The target is a peptidyl-prolyl cis-trans isomerase.

Target sequence: MCCEILGYVRLNTTHGQINLELHCDITPKTCENFIILCKKGYYNGTQFHRSIRHFMIQGGDPTGKGTGGESAWTDAFEDEIRPNLHHEGRGVLSMANSGPATNKSQFFITYRSCKHLDGKHTIFGKNL

Starting antibody Fv, with heavy (H:) and light (L:) chains each numbered sequentially: VH: QVQLQQSGADLVRPGASVKLSCTASGFTFTSHYMHWVKQRPEQGLEWIGRIYPGSGKTKYAPKFQDKATLTADTSSNTAYLQLSSLTSEDTAVYYCGRGNSRKSWGQGTTLTVSS VL: DIVMTQSQKLMSTSVGDRVSITCKASQIVDGIVAWYQQKPGQSPKPLIYLASRRFTGVPDRFTGSGSGTDFTLTINNVQSDDLADYFCLQALKDPETFGAGTKLELK

Predicted complex (target, then binder):
């Protein structure tokens, strides 16, 4: 994939464009991390390495194996959980993690409601 | 703690090849770019390129595209810089560096190319 | 290639002074700039990333600033331990490029 910053973020993928509105005022550290990684070309050539039909698509791992990624902050960073943001419906942009405060570069976009992820993953944007 | 241990100083003849190593510990080797940098007293620091160890994906500065080959061995957590067709211009200190911001650097390897 | 120009090759200062080391990019680099300190016989030591953020363990007297093409490393209350070479790096576009360095010495 390849990122462009246009007042929103456009992911140019082999399967088309994904346009993302970021919740910059609500989850500022997570959004800034994503924007910086896009600007650096960190996501260029990365895959959506995990796709679960009728659930979500996950990417942002330079290894392509689900084990990699760096944050813009040099270290894993804290969750930004907001009580008014839910994994409701298709097109929710959220951070993948391996437990509390393990955010780095990996993210997912929902295909359907995933409310079991509420309170566990930072929601930081939506597909337009 | 993060450590990058580089191979020892090397003296080689012009026209030969050399393979410099950088062994990583204290972090997940496959989750970070490994960068290589050349330093000469008069020329300063020059970025050679980077590798993603888990994928083997590389990027090279154009200046080094025909000189350097970056590889990684995930079983030994070791990144390698191979330099070919050595000349006196390749005499330098070579560093490896970890990550987007080079938070960690190896101690450097001095390469001397002399007849 | 983006050229990072450090116009001062050598700067003389005194302990306790405030020193500003500049770095100018030949094109916009969006604040993806780092600063490194290097002493003779040592590897570069990271000071600043993303133009203004200090790495862990870097004293507060080191501050980074700037945006677009113009970046500055400021050392407040210079100590004798701060005498070293200082390099900027842009990491926005490949090939990543370093400034030629600025040597800081005592008067």
């Amino acid at each position: 994939m390849c990122c462009e910053i246009l007042g929103y973020v456009r992911l140019n993928t082999t399967h088309g464009q994904i346009n993302l509105e970021l919740h910059c005022d609500i989850t500022p550290k997570t959004c800034e991390n994503f924007i910086i990684l896009c600007k650096k070309g960190y996501y260029n050539g990365t895959q959506f390495h995990r796709s679960i039909r009728h659930f979500m698509i996950q990417g942002g791992d330079p290894t392509g194996k689900g084990t990699g990624g760096e944050s813009a902050w040099t270290d894993a960073f804290e969750d930004e959980i907001r009580p008014n943001l839910h994994h409701e419906g298709r097109g929710v942009l959220s951070m993948a993690n391996s437990g509390p405060a393990t955010n780095k570069s990996q993210f997912f976009i929902t295909y359907r409601s995933c409310k079991h992820l509420d309170g566990k993953h930072t929601i930081f944007g939506k597909n337009l | 703690q993060v450590q990058l241990q580089q191979s020892g100083a090397d003296l080689v003849r012009p026209g030969a090849s050399v393979k410099l190593s950088c062994t990583a510990s204290g972090f997940t080797f496959t989750s970070h770019y490994m960068h290589w940098v050349k330093q000469r007293p008069e020329q300063g620091l020059e970025w050679i390129g980077r590798i993603y160890p888990g994928s083997g994906k590389t990027k090279y500065a154009p200046k080094f595209q025909d000189k350097a080959t970056l590889t990684a061995d995930t079983s030994s957590n070791t990144a390698y810089l191979q330099l070919s067709s050595l000349t006196s211009e390749d005499t330098a200190v070579y560093y490896c560096g970890r990550g987007n911001s080079r938070k960690s650097w190896g101690q450097g390897t001095t390469l001397t190319v002399s007849s | 290639d983006i050229v990072m120009t450090q116009s001062q090759k050598l700067m003389s200062t005194s302990v306790g002074d405030r020193v500003s080391i500049t770095c100018k990019a030949s094109q916009i680099v969006d604040g993806i700039v780092a600063w490194y300190q290097q002493k003779p016989g040592q590897s570069p030591k990271p000071l600043i990333y993303l133009a203004s953020r200090r790495f862990t363990g870097v004293p507060d007297r080191f501050t980074g600033s700037g945006s677009g093409t113009d970046f500055t490393l400021t050392i407040n209350n210079v100590q004798s331990d701060d005498l070293a070479d200082y390099f900027c790096l842009q990491a926005l576009k490949d090939p990543e490029t370093f400034g030629a360095g600025t040597k800081l010495e005592l008067k």

All structures and binding outcomes here are computed predictions, not experimental measurements.

Trial 1 makes the substitution H:Ser31→Gln, and predicted binding is about unchanged. In CDR-H1, the serine rests against the target's Gly68 (target residues carry no prefix). The longer glutamine instead hydrogen-bonds to Lys104 and the backbone of Thr67, but such bonds may gain little over those made with water. The starting design remains the template, the best so far and the base for each trial.

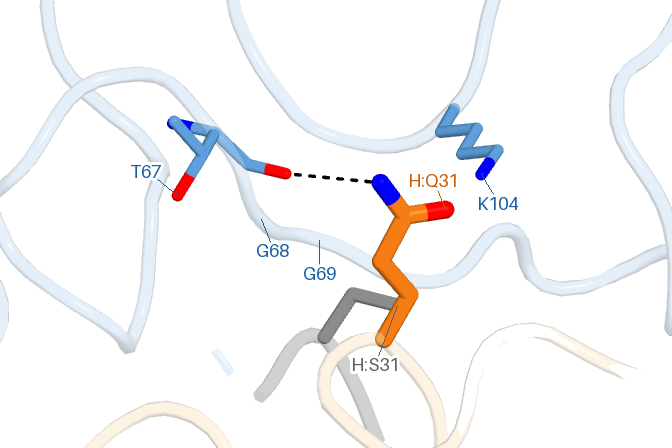
H:Ser31→Gln near Thr67, Gly68 and Lys104, with the old side chain gray, the new one orange and target residues blue. Dashes in these pictures mark polar contacts in a single prediction; the description keeps to bonds found in a majority of the models.

In trial 2, following L:Ile32→Pro, the complex is predicted to be less stable. This CDR-L1 isoleucine lies against Lys39 and Lys40 on a target helix, where lysine's hydrocarbon stem offers a nonpolar surface. The variant cannot be placed reliably, but proline plausibly reaches less far and constrains the loop. Isoleucine stays.

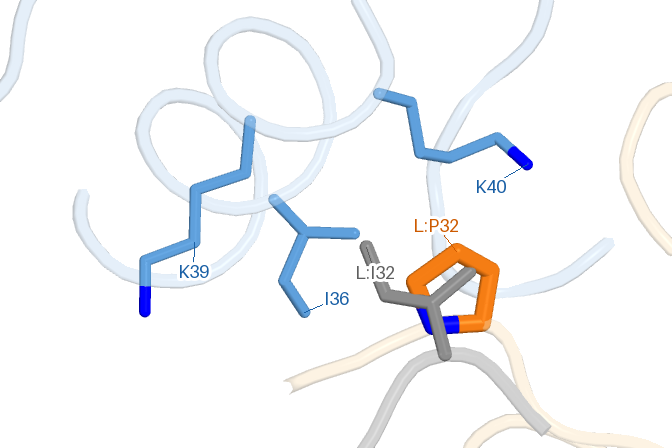
L:Ile32→Pro, laid onto the template's pose, beside Ile36, Lys39 and Lys40.

When trial 3 introduces L:Leu50→Ile, modelled binding weakens. The CDR-L2 leucine sits against a hydrophobic patch formed by Ile36 and Trp73, and with isoleucine the pose becomes uncertain. The two are isomers, so shape is the likely issue, since isoleucine branches closer to the backbone. The template keeps leucine.

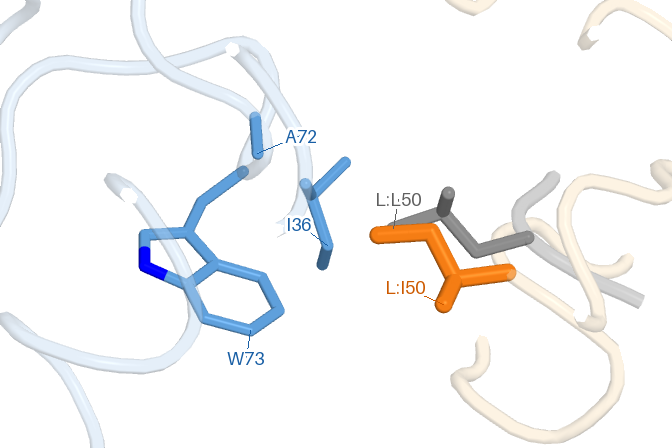
L:Leu50→Ile beside Ile36, Ala72 and Trp73.

The predicted effect of H:Ser55→Phe, in trial 4, is weaker binding. This CDR-H2 serine only grazes Pro62 and Thr63. No dependable pose emerges for the phenylalanine variant, whose ring may be too bulky beside that target loop. The substitution is dropped.

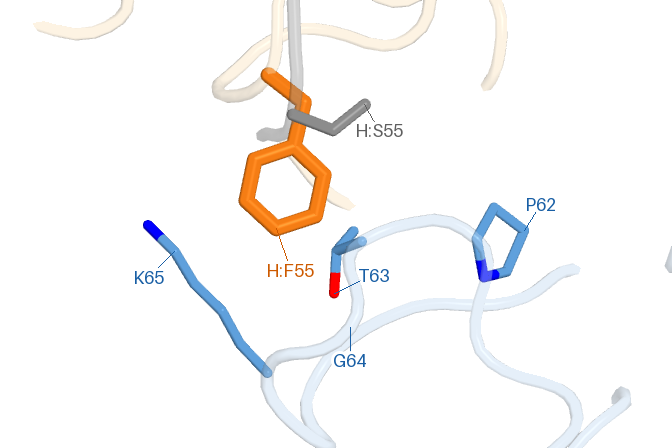
H:Ser55→Phe near the target loop from Pro62 to Lys65.

Against the template, L:Asp30→Glu in trial 5 is predicted to make a poorer binder. The aspartate, in CDR-L1, has only marginal contact with Lys39. Glutamate keeps the negative charge and adds reach, which might seem to suit a lysine, yet the modelled complex is uncertain. The contacts do not explain the loss, and aspartate is retained.

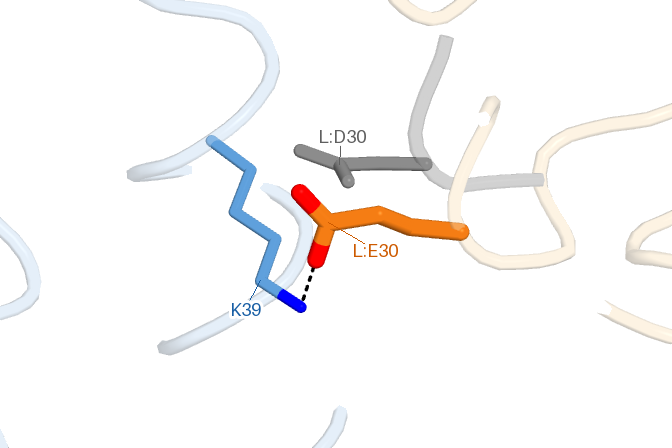
L:Asp30→Glu near Lys39.

Trial 6 modifies the binder through H:Ser101→Met, and its predicted affinity falls. The CDR-H3 serine just brushes Thr74, and the methionine variant has no well-defined placement. A flexible side chain with no hydrogen-bond donor may find little to hold it here. The template is unchanged.

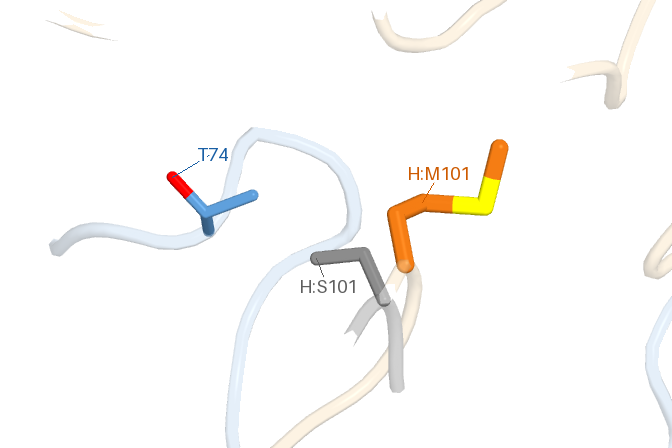
H:Ser101→Met near Thr74.

For H:Asn100→Thr, in trial 7, the prediction is weakened binding. This CDR-H3 asparagine nestles among Lys40, Tyr42 and Glu70, and its backbone hydrogen-bonds to Glu70. With threonine, the arrangement is no longer predicted with confidence. A short side chain that branches next to the backbone may fill the site poorly or disturb that bond, and it is not adopted.

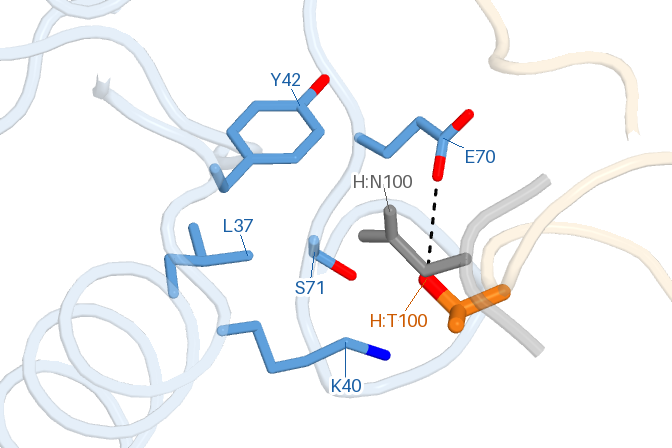
H:Asn100→Thr among Leu37, Lys40, Tyr42, Glu70 and Ser71.

In trial 8, following H:Tyr52→Leu, the modelled complex is far more stable. The CDR-H2 tyrosine touches Pro62, whereas leucine fits against both Pro62 and Thr63. Nearby, H:Tyr33 gains contact with Pro62 and H:Lys57 hydrogen-bonds to that proline's backbone, although H:Asn100 loses contact with Lys40. The smaller nonpolar side chain seems to let its neighbors settle around the target loop. This variant becomes the template.

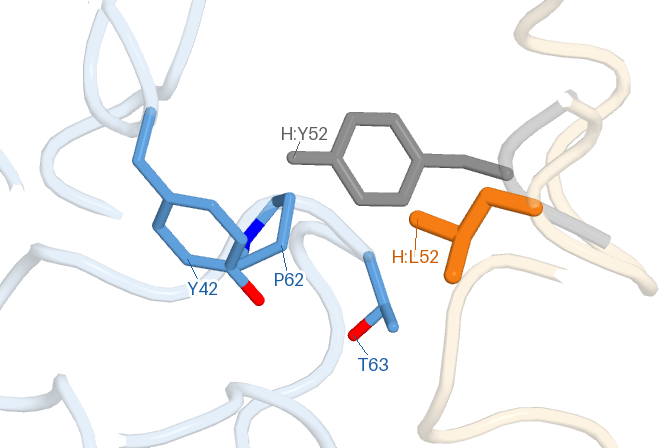
H:Tyr52→Leu beside Tyr42, Pro62 and Thr63.

When H:Lys103→Gln is introduced in trial 9, predicted binding is essentially unchanged. The CDR-H3 lysine forms a salt bridge with Asp75. Glutamine gives that up, but leans on Thr74 and hydrogen-bonds to its backbone. The exchange appears roughly even, suggesting that the charge is dispensable when other contacts replace it. Lysine stays in the template.

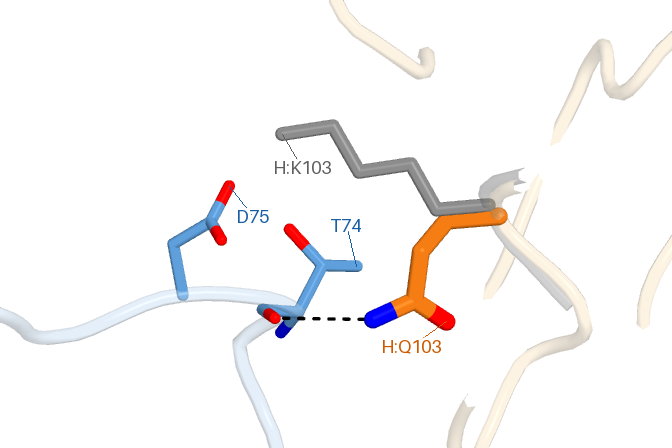
H:Lys103→Gln near Thr74 and Asp75.

The expected effect of L:Phe55→Tyr, in trial 10, is binding that is neither stronger nor weaker. Either ring at this CDR-L2 position rests on Thr74, and the added hydroxyl finds no target partner. A hydrogen bond that the template makes from L:Tyr49 to the Trp73 backbone disappears, with no evident net cost. Phenylalanine is kept.

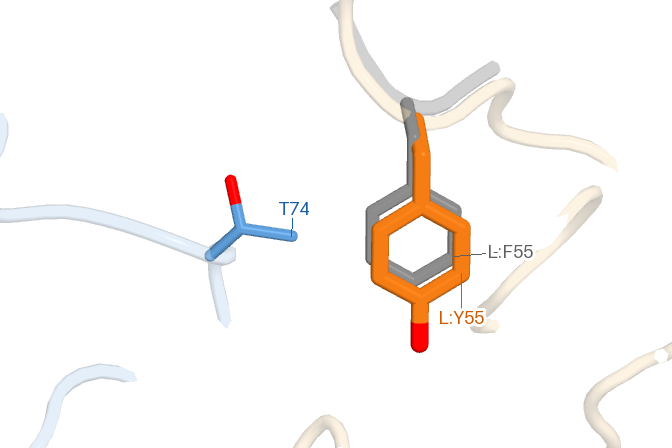
L:Phe55→Tyr beside Thr74.

Against the template, H:Tyr33→Pro in trial 11 is predicted to give a far poorer binder. This CDR-H1 tyrosine contacts both Tyr42 and Pro62, while its backbone hydrogen-bonds to Glu70. Proline has neither the aromatic ring nor a backbone NH to donate, and either loss could explain why the variant finds no reliable pose. Tyrosine remains.

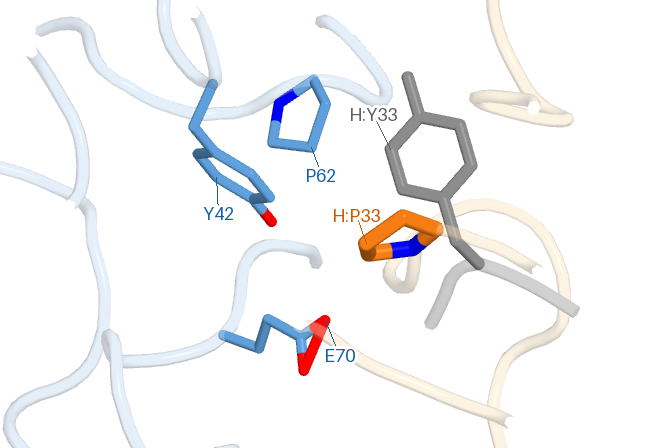
H:Tyr33→Pro among Tyr42, Pro62 and Glu70.

Trial 12 modifies the same position through H:Tyr33→Ile, and computed affinity falls sharply. Isoleucine is hydrophobic and keeps the backbone NH, yet the complex is again poorly defined. Together, the two substitutions suggest that the tyrosine side chain itself matters, probably because its broad ring can span Tyr42 and Pro62. The template retains it.

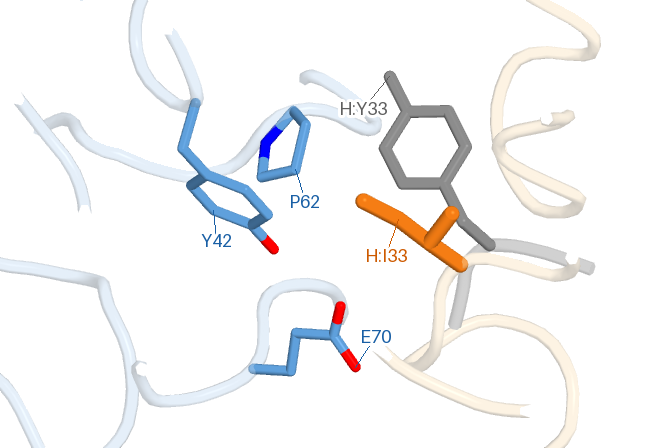
H:Tyr33→Ile among Tyr42, Pro62 and Glu70.

For H:Ser101→Trp, in trial 13, the prediction is improved binding. Where serine only skims Thr74, tryptophan hydrogen-bonds to the backbone of Ala72. The backbone of L:Ala91 also gains a hydrogen bond to Lys40, while L:Tyr49 loses its bond to Trp73. Methionine fared worse here on an earlier template, so bulk alone is an unlikely explanation, and a rigid ring carrying an NH donor may be what suits this loop. Tryptophan is carried forward.

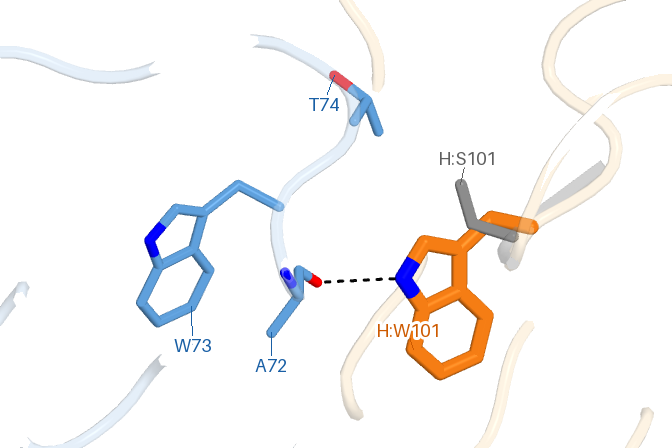
H:Ser101→Trp beside Ala72, Trp73 and Thr74.

In trial 14, following H:His32→Tyr, the complex is predicted to be about equally stable. Histidine and tyrosine both lie against Glu70 from CDR-H1, so either flat ring seems adequate. The hydrogen bond between L:Tyr49 and the Trp73 backbone returns without a clear benefit. The template keeps histidine.

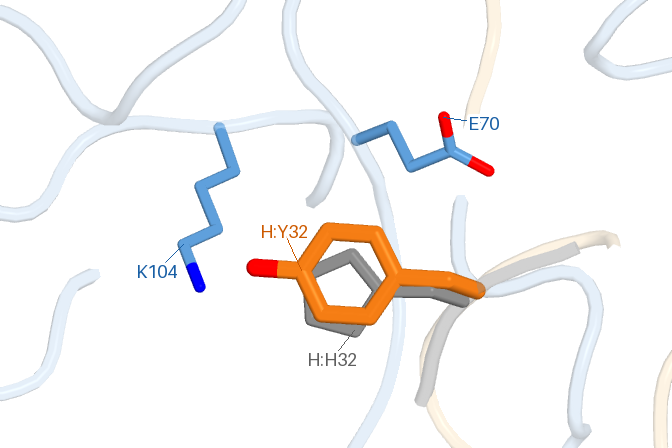
H:His32→Tyr near Glu70 and Lys104.

When trial 15 introduces L:Ala91→Gln, modelled binding stays much the same. The CDR-L3 alanine hydrogen-bonds to Lys40 through its backbone, and glutamine bonds to the same lysine through its side chain. One polar link apparently stands in for another, and alanine is retained.

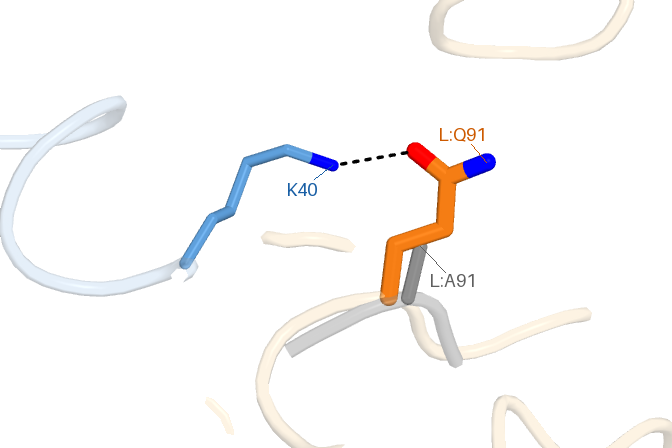
L:Ala91→Gln beside Lys40.

The predicted effect of H:Asn100→Leu, in trial 16, is stronger binding. In the current template, the asparagine touches Lys40 and Glu70 and hydrogen-bonds to the Ser71 backbone. Leucine gives up that bond but adds contact with Tyr42, while still touching Lys40 and Glu70 and keeping the main-chain bond to Glu70. Elsewhere, H:Trp101 settles against Thr74, L:Tyr49 regains its bond to Trp73, and H:Ser31 loses one to the Thr67 backbone.

Unlike the threonine tried earlier, leucine branches at the same point as asparagine. It probably preserves the fit while offering a more nonpolar surface to the tyrosine ring and lysine stem. This variant becomes the template.

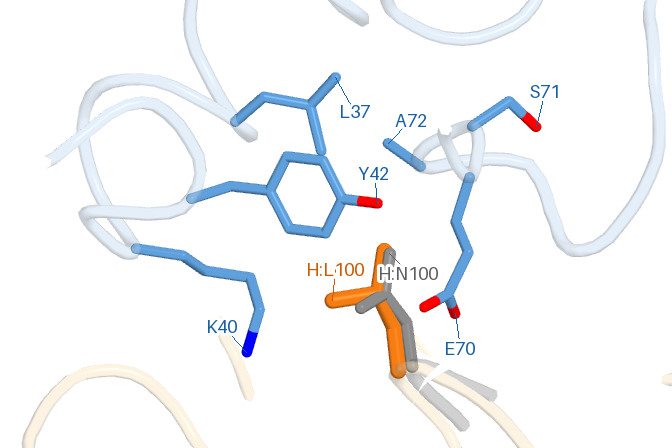
H:Asn100→Leu among Leu37, Lys40, Tyr42, Glu70, Ser71 and Ala72.

Against the template, L:Tyr49→Asp in trial 17 is predicted to yield a poorer binder. This framework tyrosine lies against Trp73 and Thr74 and hydrogen-bonds to the Trp73 backbone, whereas the short, charged aspartate makes no lasting contact with the target. H:Trp101 and L:Phe55 also lose touch with Thr74, and L:Asp30 with Lys39. New salt bridges, from H:Arg98 to Asp75 and from L:Glu96 to Lys40, apparently cannot make up for the lost packing. Tyrosine stays.

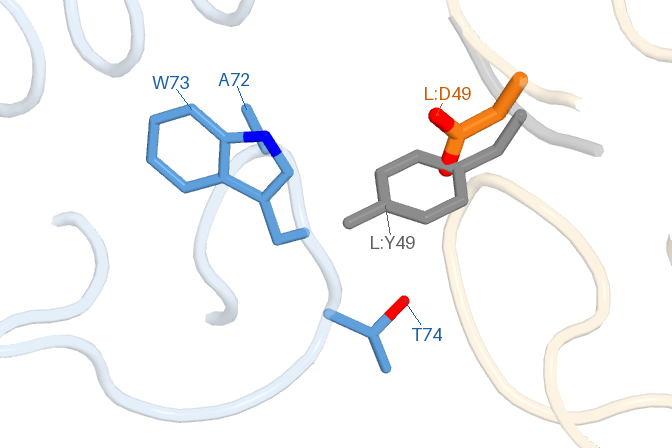
L:Tyr49→Asp near Ala72, Trp73 and Thr74.

The best design overall combines H:Tyr52→Leu, H:Ser101→Trp and H:Asn100→Leu. It is predicted to bind far better than the starting design, with a confidently modelled interface.

Final sequence: VH: QVQLQQSGADLVRPGASVKLSCTASGFTFTSHYMHWVKQRPEQGLEWIGRILPGSGKTKYAPKFQDKATLTADTSSNTAYLQLSSLTSEDTAVYYCGRGLWRKSWGQGTTLTVSS VL: DIVMTQSQKLMSTSVGDRVSITCKASQIVDGIVAWYQQKPGQSPKPLIYLASRRFTGVPDRFTGSGSGTDFTLTINNVQSDDLADYFCLQALKDPETFGAGTKLELK

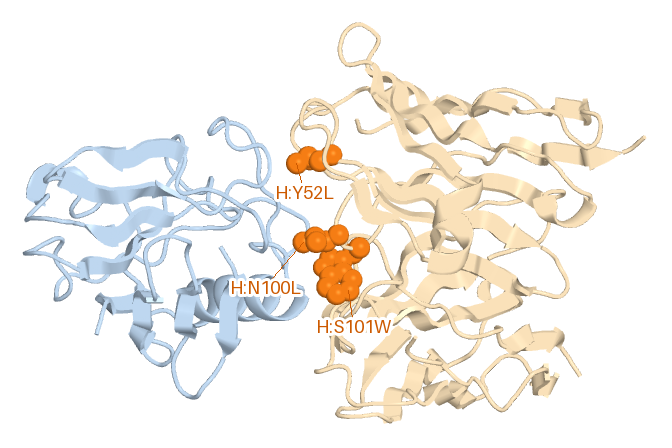
The whole final complex, with the target pale blue, the binder pale orange and side chains that differ from the start as orange spheres.

The predictions favor a binder that fits nonpolar side chains closely against this target's loops and helix and hydrogen-bonds to its exposed backbone. Around Tyr42, Pro62 and Thr63, they favor tyrosine at H:33 and the more compact leucine at H:52, with H:Lys57 bonding to the Pro62 backbone. Leucine at H:100 suits the site between Lys40, Tyr42 and Glu70, and the backbones of H:33 and H:100 both engage Glu70.

Along Ala72 to Thr74, the preference is for rings that can also donate a hydrogen bond, namely tryptophan at H:101 and tyrosine at L:49. Leucine at L:50 covers Ile36 and Trp73, while isoleucine at L:32 and aspartate at L:30 are worth keeping beside Lys40 and Lys39. The salt bridge from L:Arg53 to Glu32 and the contact of L:Leu92 with Lys39 appear in both the starting and final designs, but are untested.

There is more latitude at H:31, H:103 and L:91, where glutamine is predicted to be neutral, and at H:32 and L:55, where tyrosine is. The predictions argue against replacing the ring at H:33 or L:49, against proline at L:32, against branching next to the backbone at L:50 or H:100, and against phenylalanine at H:55, methionine at H:101 or glutamate at L:30. They give little reason to trade close packing for extra salt bridges.